The target is dynein light chain from core chlorophytes.

Target sequence: MGAESMQQLSTEDNGFDGLTEDDLVDDAEVDTMIRETITQVVGDSTFALSKVQQWAATIPENCLKRLVALNKPFKFVVTCNLTQQAGAGLHSACCTRWNEKTDGKLAVQWENSQVLVLLTVYWMAI

Starting minibinder: MIFYMKLTFKFKDDKGKSITITDEFKKDLEEGEEITIATTIIIKFADGKIITKSFLFKYKNSN

Predicted structure:
């Protein structure tokens, strides 16, 4: 006799829709991960078109690899915008359907003397 | 002049949920200034599929 699937949802761990707190993404960990990744790739390099195109591909790819390595039950979206450093105002806005209890985003603005990087990570529970 | 760029990416996840990602960039450009923006979006789906899109934008304030 096939047993009926019993789904017991517990709110003992803050009601994260079937996820425990250990399953969730830690903003501070992701912030550190992003900044380390950008620093390792760009460092103190100057702005050059060929480097910028290469970095725009490498940085978000490396960030995604590290995010996946967290082994969290989340989908990830990574956006990376890379341009000259010129003291400009930078704004990041997000409009997406997500679960407010589990999902989130983090936008990181990183700079050296010639380069500005805006990297945004979105995470959405599977 | 204020240079403004808005990129919108729309896709559906593995379960058919609609997801919209919008990223905005603003920069004040003086006459004669040029900006180059390299943009990449990477989407990792729950089934392991990865989609990558890359763009390069160049703009010069000619006025």
């Amino acid at each position: 006799m096939g047993a009926e699937s019993m789904q017991q949802l517990s709110t003992e761990d803050n009601g994260f829709d079937g996820l425990t707190e250990d399953d969730l993404v830690d903003d501070a960990e992701v912030d550190t991960m992003i900044r380390e990744t950008i620093t390792q790739v760009v460092g103190d390099s100057t702005f050059a078109l060929s480097k910028v195109q290469q970095w725009a591909a490498t940085i978000p790819e490396n960030c995604l690899k590290r995010l996946v390595a967290l082994n969290k039950p989340f989908k990830f979206v990574v956006t990376c915008n890379l341009t000259q450093q010129a003291g400009a105002g930078l704004h990041s806005a997000c409009c997406t359907r997500w679960n407010e209890k589990t999902d989130g985003k983090l936008a990181v603005q990183w700079e050296n003397s010639q380069v500005l990087v805006l990297l945004t990570v979105y995470w959405m529970a599977i | 002049m204020i240079f403004y760029m808005k990129l919108t990416f729309k896709f559906k996840d593995d379960k058919g949920k609609s997801i919209t990602i919008t990223d905005e960039f603003k920069k004040d450009l003086e006459e004669g200034e040029e900006i180059t923006i390299a943009t990449t979006i990477i989407i990792k789906f729950a089934d392991g599929k990865i989609i990558t899109k890359s763009f390069l934008f160049k703009y010069k304030n000619s006025n």

All structures and outcomes described here are computed predictions, not laboratory measurements.

## Step 1: Lys27→Tyr

Lys27→Tyr, in the binder's second strand, underperforms the starting design in silico. The lysine hydrogen-bonds to the backbone of target Gln84 and rests against Ala86, whereas the tyrosine lies against target Gly89. Binder Asp23 also loses its hydrogen bond to target Asn81. These losses may outweigh the new backbone pairing between binder Lys26 and target Leu90. The starting design remains the incumbent.

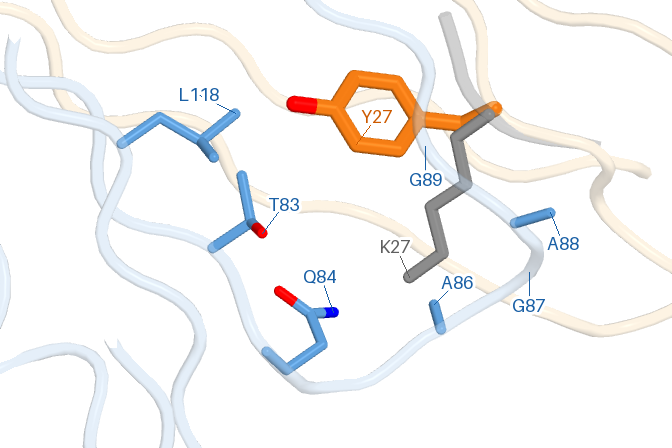
Lys27→Tyr, with the old side chain in gray, the new one in orange, and target residues including Gln84, Ala86 and Gly89 in blue. Throughout, dashed lines are the polar contacts of just the one model drawn; the discussion ignores those that don't recur across predictions.

## Step 2: Glu34→Ile

Glu34→Ile, in the binder's third strand, leaves computed binding about level. The glutamate only grazes target Gln84, while the isoleucine forms a backbone hydrogen bond to it. Such a bond needs no hydrophobic side chain, so isoleucine probably adds little of its own. Glu34 stays.

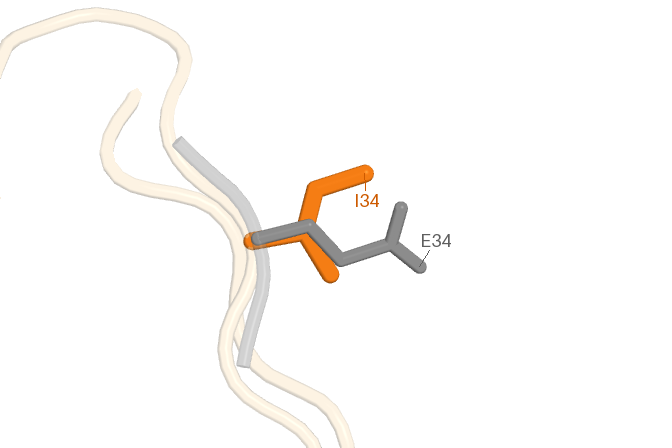
Glu34→Ile, with no target residue near enough to be drawn.

## Step 3: Ala38→Pro

With Ala38→Pro in the third strand, the design is expected to be a far weaker binder, and the replacement is dropped. Like alanine, proline touches target Val52 and pairs with the backbone of Leu82, and it also reaches Gln53. Nearby, however, binder Thr36 loses its packing against target Phe47 and its backbone bond to Gln84. Proline lacks an amide hydrogen and restricts the backbone, so it plausibly strains this paired strand.

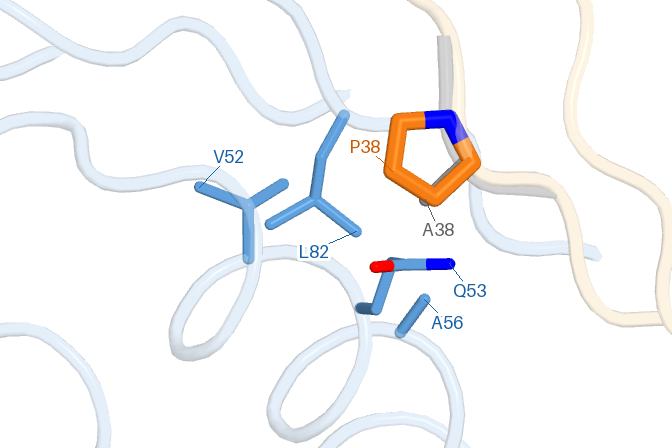
Ala38→Pro beside target Val52, Gln53, Ala56 and Leu82.

## Step 4: Thr22→Glu

Thr22→Glu, in the second strand, ranks about the same as the incumbent and is not kept. Both residues only skim target Ala93, Cys94 and Tyr122, so the added charge appears to find no partner.

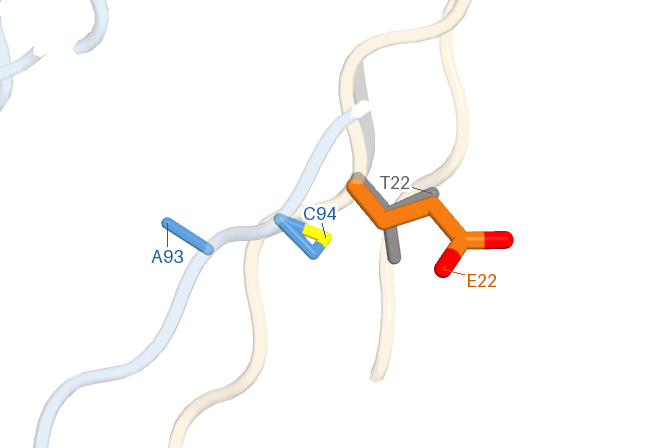
Thr22→Glu near target Ala93 and Cys94.

## Step 5: Thr22→Ile

At the same position, Thr22→Ile is computed to be roughly neutral. Where threonine makes only light contact, isoleucine sits against target Cys95 and pairs with the backbone of Ala93. Its branched side chain suits a strand, but the closer fit brings no clear advantage, and Thr22 stays.

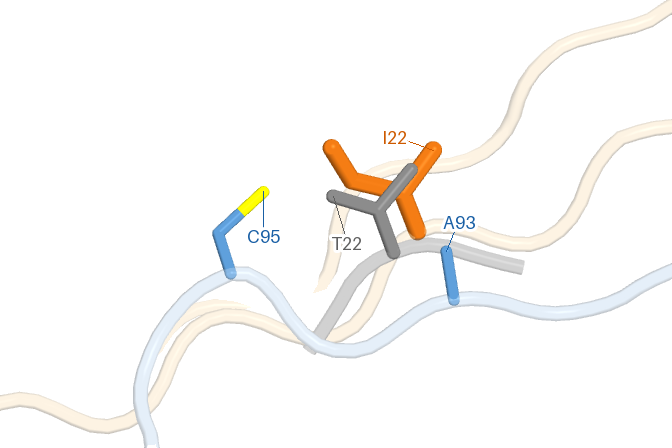
Thr22→Ile near target Ala93 and Cys95.

## Step 6: Phe25→Ile

Computed binding hardly moves with Phe25→Ile in the second strand. The ring lies against target Thr83 and Leu90; isoleucine keeps Leu90 and trades Thr83 for Asn81. A smaller hydrophobic side chain seems adequate here, though the incumbent keeps phenylalanine.

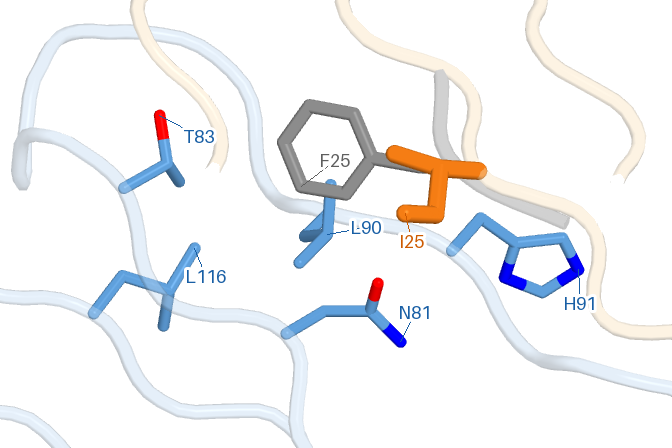
Phe25→Ile among target residues including Asn81, Thr83 and Leu90.

## Step 7: Ala46→Ser

Ala46→Ser, in the loop after the third strand, performs on a par with the incumbent in silico. Alanine leans on target Ile126, while serine only brushes it and Lys75. That small hydrophobic contact appears to be worth little, and the incumbent is unchanged.

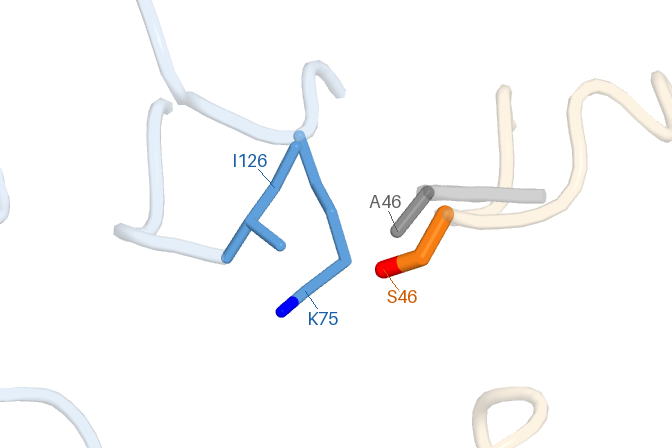
Ala46→Ser near target Lys75 and Ile126.

## Step 8: Leu56→Ala

Leu56→Ala, in the binder's fourth strand, is computed to be unfavorable. Leucine reaches Leu49 and Gln53 on a target helix, but alanine makes only faint contact with Gln53. A methyl group is probably too short to cover this patch, even though binder Thr36 now meets target Leu49. The leucine is retained.

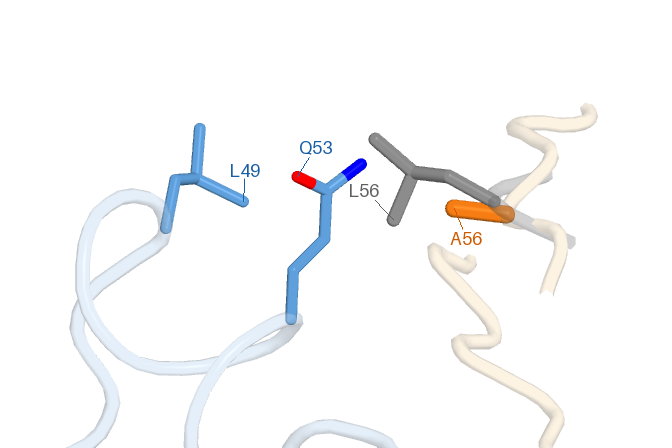
Leu56→Ala facing target Leu49 and Gln53.

## Step 9: Asp13→Ser

Computed binding goes down with Asp13→Ser in the first strand. Aspartate lies against target Lys75 and forms a salt bridge with it, whereas the shorter, neutral serine scarcely reaches it. Loss of the charge pair is the likely cause, and Asp13 stays.

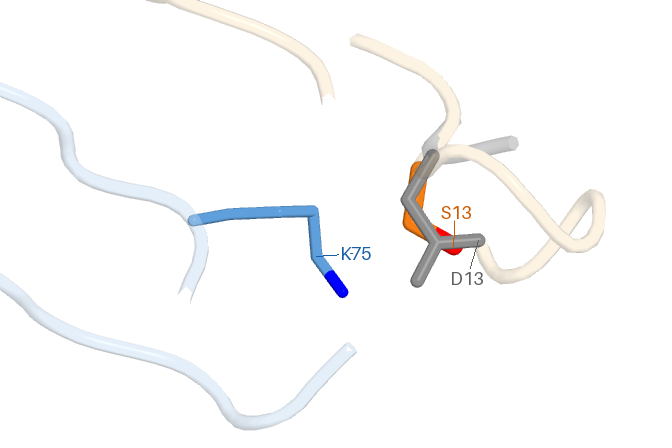
Asp13→Ser beside target Lys75.

## Step 10: Thr36→Val

Thr36→Val, in the third strand, is expected to bind about as well as the incumbent and is not adopted. Both residues press against target Phe47 and make backbone hydrogen bonds to Thr83 and Gln84. Valine has nearly the shape of threonine, which suggests that the hydroxyl is dispensable.

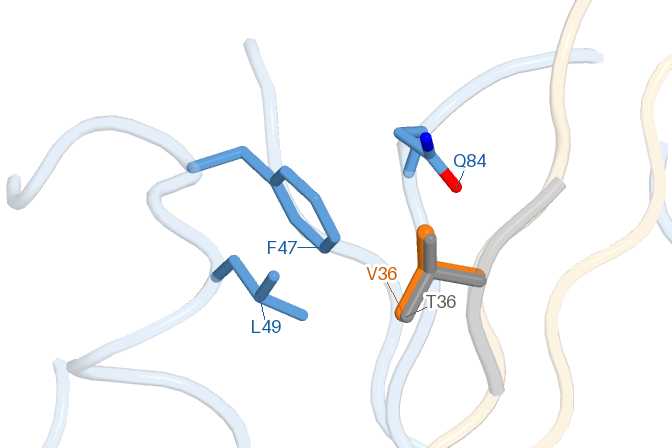
Thr36→Val with target Phe47, Leu49 and Gln84.

## Step 11: Thr40→Ser

Further along that strand, Thr40→Ser makes little difference to the ranking. Serine preserves the hydrogen bond to the backbone of target Ala56 and the pairing with Cys80, while its packing shifts from target Pro60 to Ala56. The shared hydroxyl may be why either residue serves. Thr40 remains.

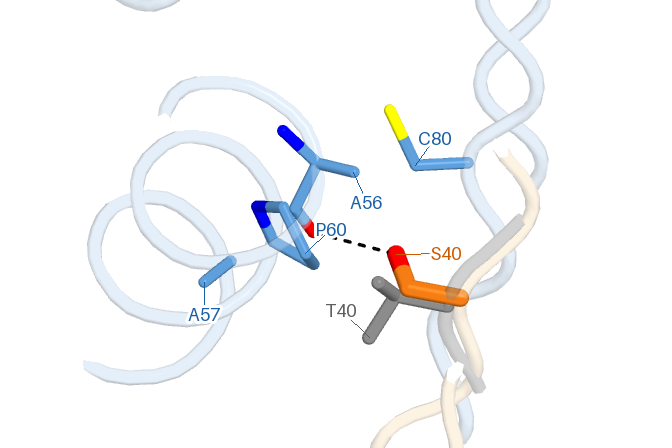
Thr40→Ser with target Ala56, Ala57, Pro60 and Cys80.

## Step 12: Ile42→Phe

Ile42→Phe, also in the third strand, ranks far worse and is discarded. Phenylalanine keeps the isoleucine's contacts with target Pro60 and Glu61 and its backbone pairing with Val78, and adds contact with Leu64. The contacts alone do not explain the drop. One possibility is that the rigid ring is too bulky for the space beside the target helix.

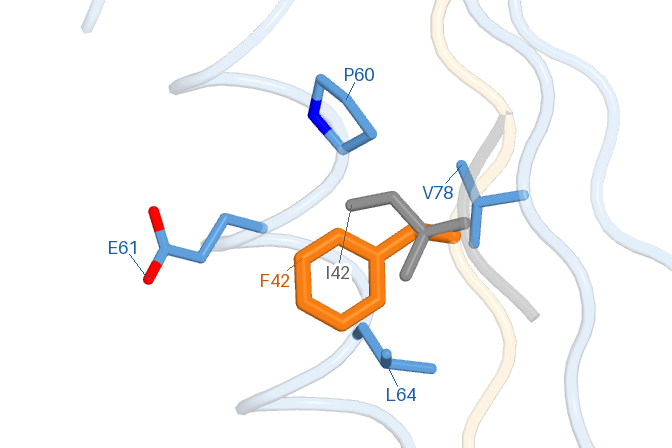
Ile42→Phe among target Pro60, Glu61, Leu64 and Val78.

## Step 13: Glu24→Thr

Glu24→Thr, in the second strand, is computed to have little effect. Glutamate lightly touches target His91, Ser92 and Ala93, and threonine grazes only His91. Neither side chain engages the target closely, and the incumbent stands.

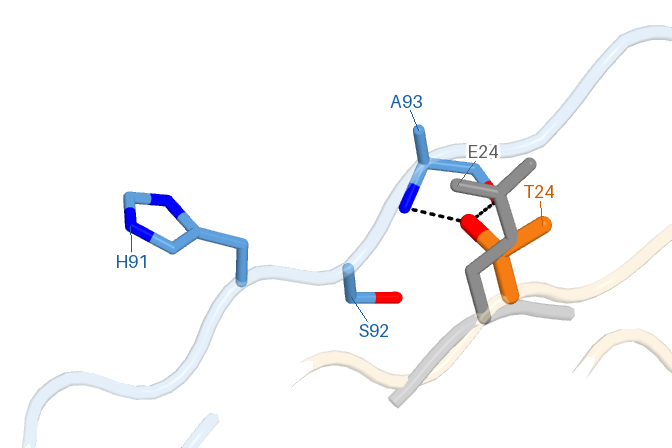
Glu24→Thr near target His91, Ser92 and Ala93.

## Step 14: Glu24→Ser

Glu24→Ser roughly matches the incumbent in silico. Serine has the same glancing contacts as glutamate with target His91, Ser92 and Ala93. Together with the previous step, this suggests that neither charge nor length matters much here. Glu24 is kept.

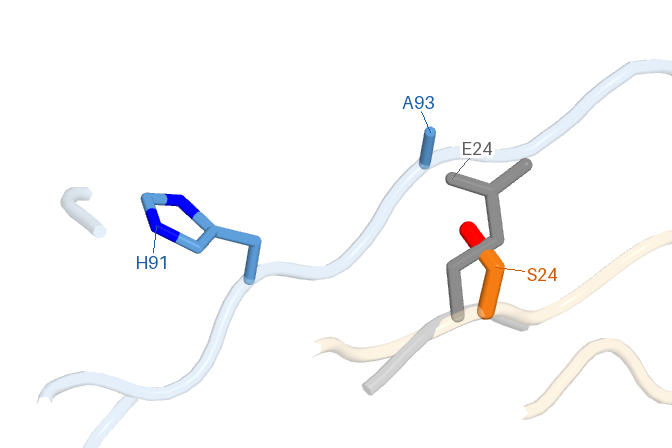
Glu24→Ser near target His91 and Ala93.

## Step 15: Lys26→Met

With Lys26→Met in the second strand, computed binding holds about steady. Lysine rests on target His91, while methionine only skirts the stretch from Ala88 to His91. The lysine's charge and its histidine contact both seem expendable, but the replacement offers no gain and is not carried forward.

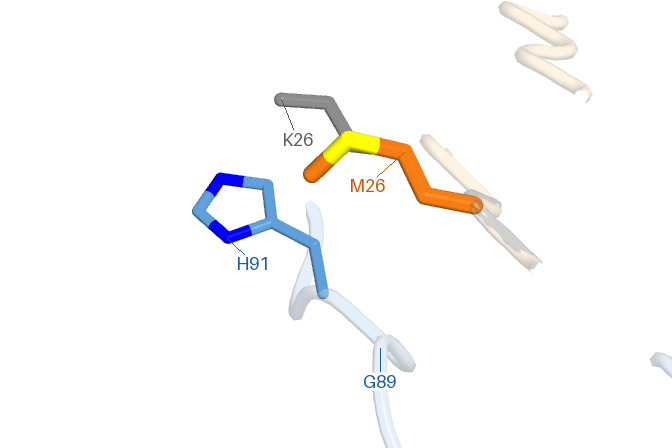
Lys26→Met near target Gly89 and His91.

## Step 16: Ala46→Gly

Ala46→Gly, in the loop after the third strand, outperforms the incumbent in silico and takes its place. Glycine gives up alanine's packing against target Ile126 and only brushes it and Lys75, while elsewhere binder Lys58 meets target Leu49. Serine loosens the same contact without benefit, so that loss is unlikely to be the reason. Glycine may instead let the loop adopt backbone angles that are awkward for both alanine and serine.

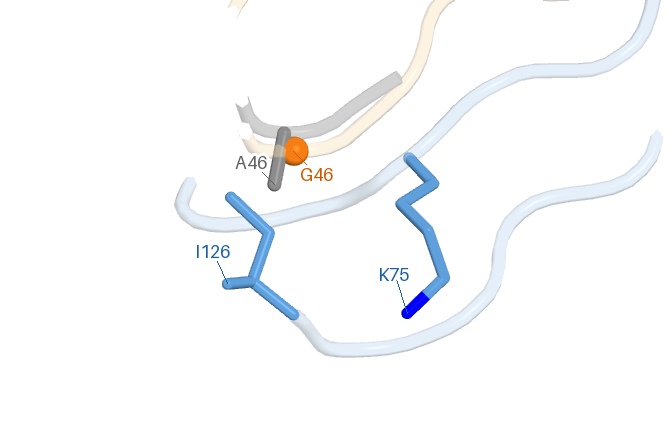
Ala46→Gly near target Lys75 and Ile126.

## Step 17: Asp23→Glu

Asp23→Glu, in the second strand, is computed to be favorable. In the Gly46 incumbent, aspartate hydrogen-bonds to target Asn81 and Ser92. Glutamate bonds to target Thr79, Asn81 and Tyr122 and lies against Thr79 and Ala93, and binder Phe25 gains contact with target Leu118. The extra methylene probably brings the carboxylate within better reach of these polar groups while adding some packing. This design becomes the incumbent.

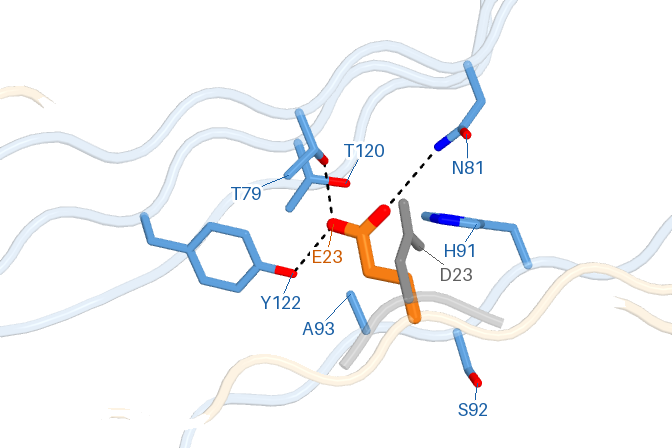
Asp23→Glu among target residues including Thr79, Asn81, Ser92, Ala93 and Tyr122.

## Step 18: Lys26→Ala

Lys26→Ala ranks about level with the new incumbent and is not kept. Lysine here pairs with the backbone of target Leu90, whereas alanine makes only slight contact with target Ala88 and Gly89. As with methionine, the result suggests that this side chain contributes little.

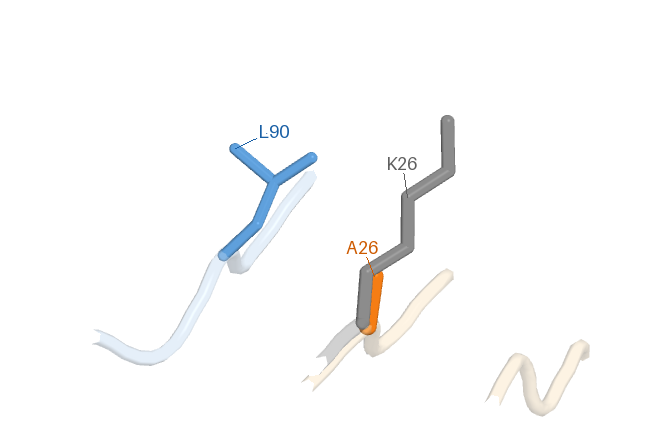
Lys26→Ala near target Leu90.

## The final design

The best design carries Ala46→Gly and Asp23→Glu. It ranks far better than the start, and its interface is predicted with confidence.

Final sequence: MIFYMKLTFKFKDDKGKSITITEEFKKDLEEGEEITIATTIIIKFGDGKIITKSFLFKYKNSN

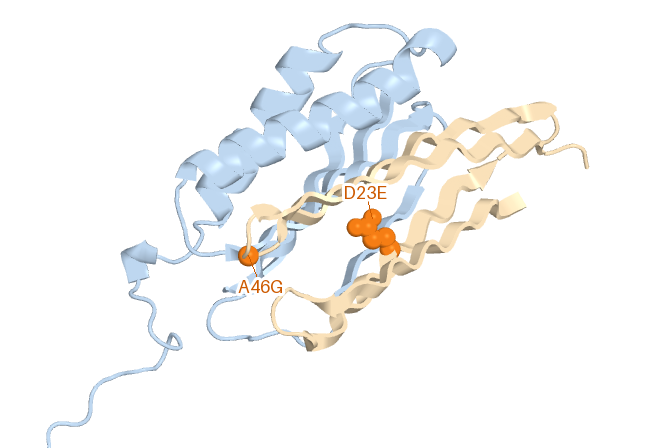
The whole final complex, with the target in pale blue, the binder in pale orange, and the replacements Asp23→Glu and Ala46→Gly as orange spheres.

## What the target wants from a binder

The predictions favor a binder that pairs its backbone with two target strands. The binder's second strand runs along target Leu90 to Thr96, and in its third strand Ala38, Thr40, Ile42 and Lys44 pair with target Leu82, Cys80, Val78 and Phe76, respectively.

Among polar side chains, they favor an acid at binder position 13, facing target Lys75, and glutamate over aspartate at 23, reaching target Thr79, Asn81 and Tyr122. Against the target's helical surface, they favor aliphatic residues of suitable size: alanine at 38 by target Val52, isoleucine at 42 by target Pro60 and Glu61, and leucine at 56 by target Gln53. Glycine is preferred at loop position 46, probably for its conformational freedom. Binder Ile21, Ile41 and Ile43 cover target Val77 in the model, though no step tests them.

Binder positions 22, 24, 26 and 34 tolerate the replacements tried, and 25, 36 and 40 accept conservative ones, all without predicted gain. The predictions argue most strongly against proline at 38 and phenylalanine at 42, and also against tyrosine in place of Lys27, trimming Leu56 to alanine, or giving up the Asp13 salt bridge.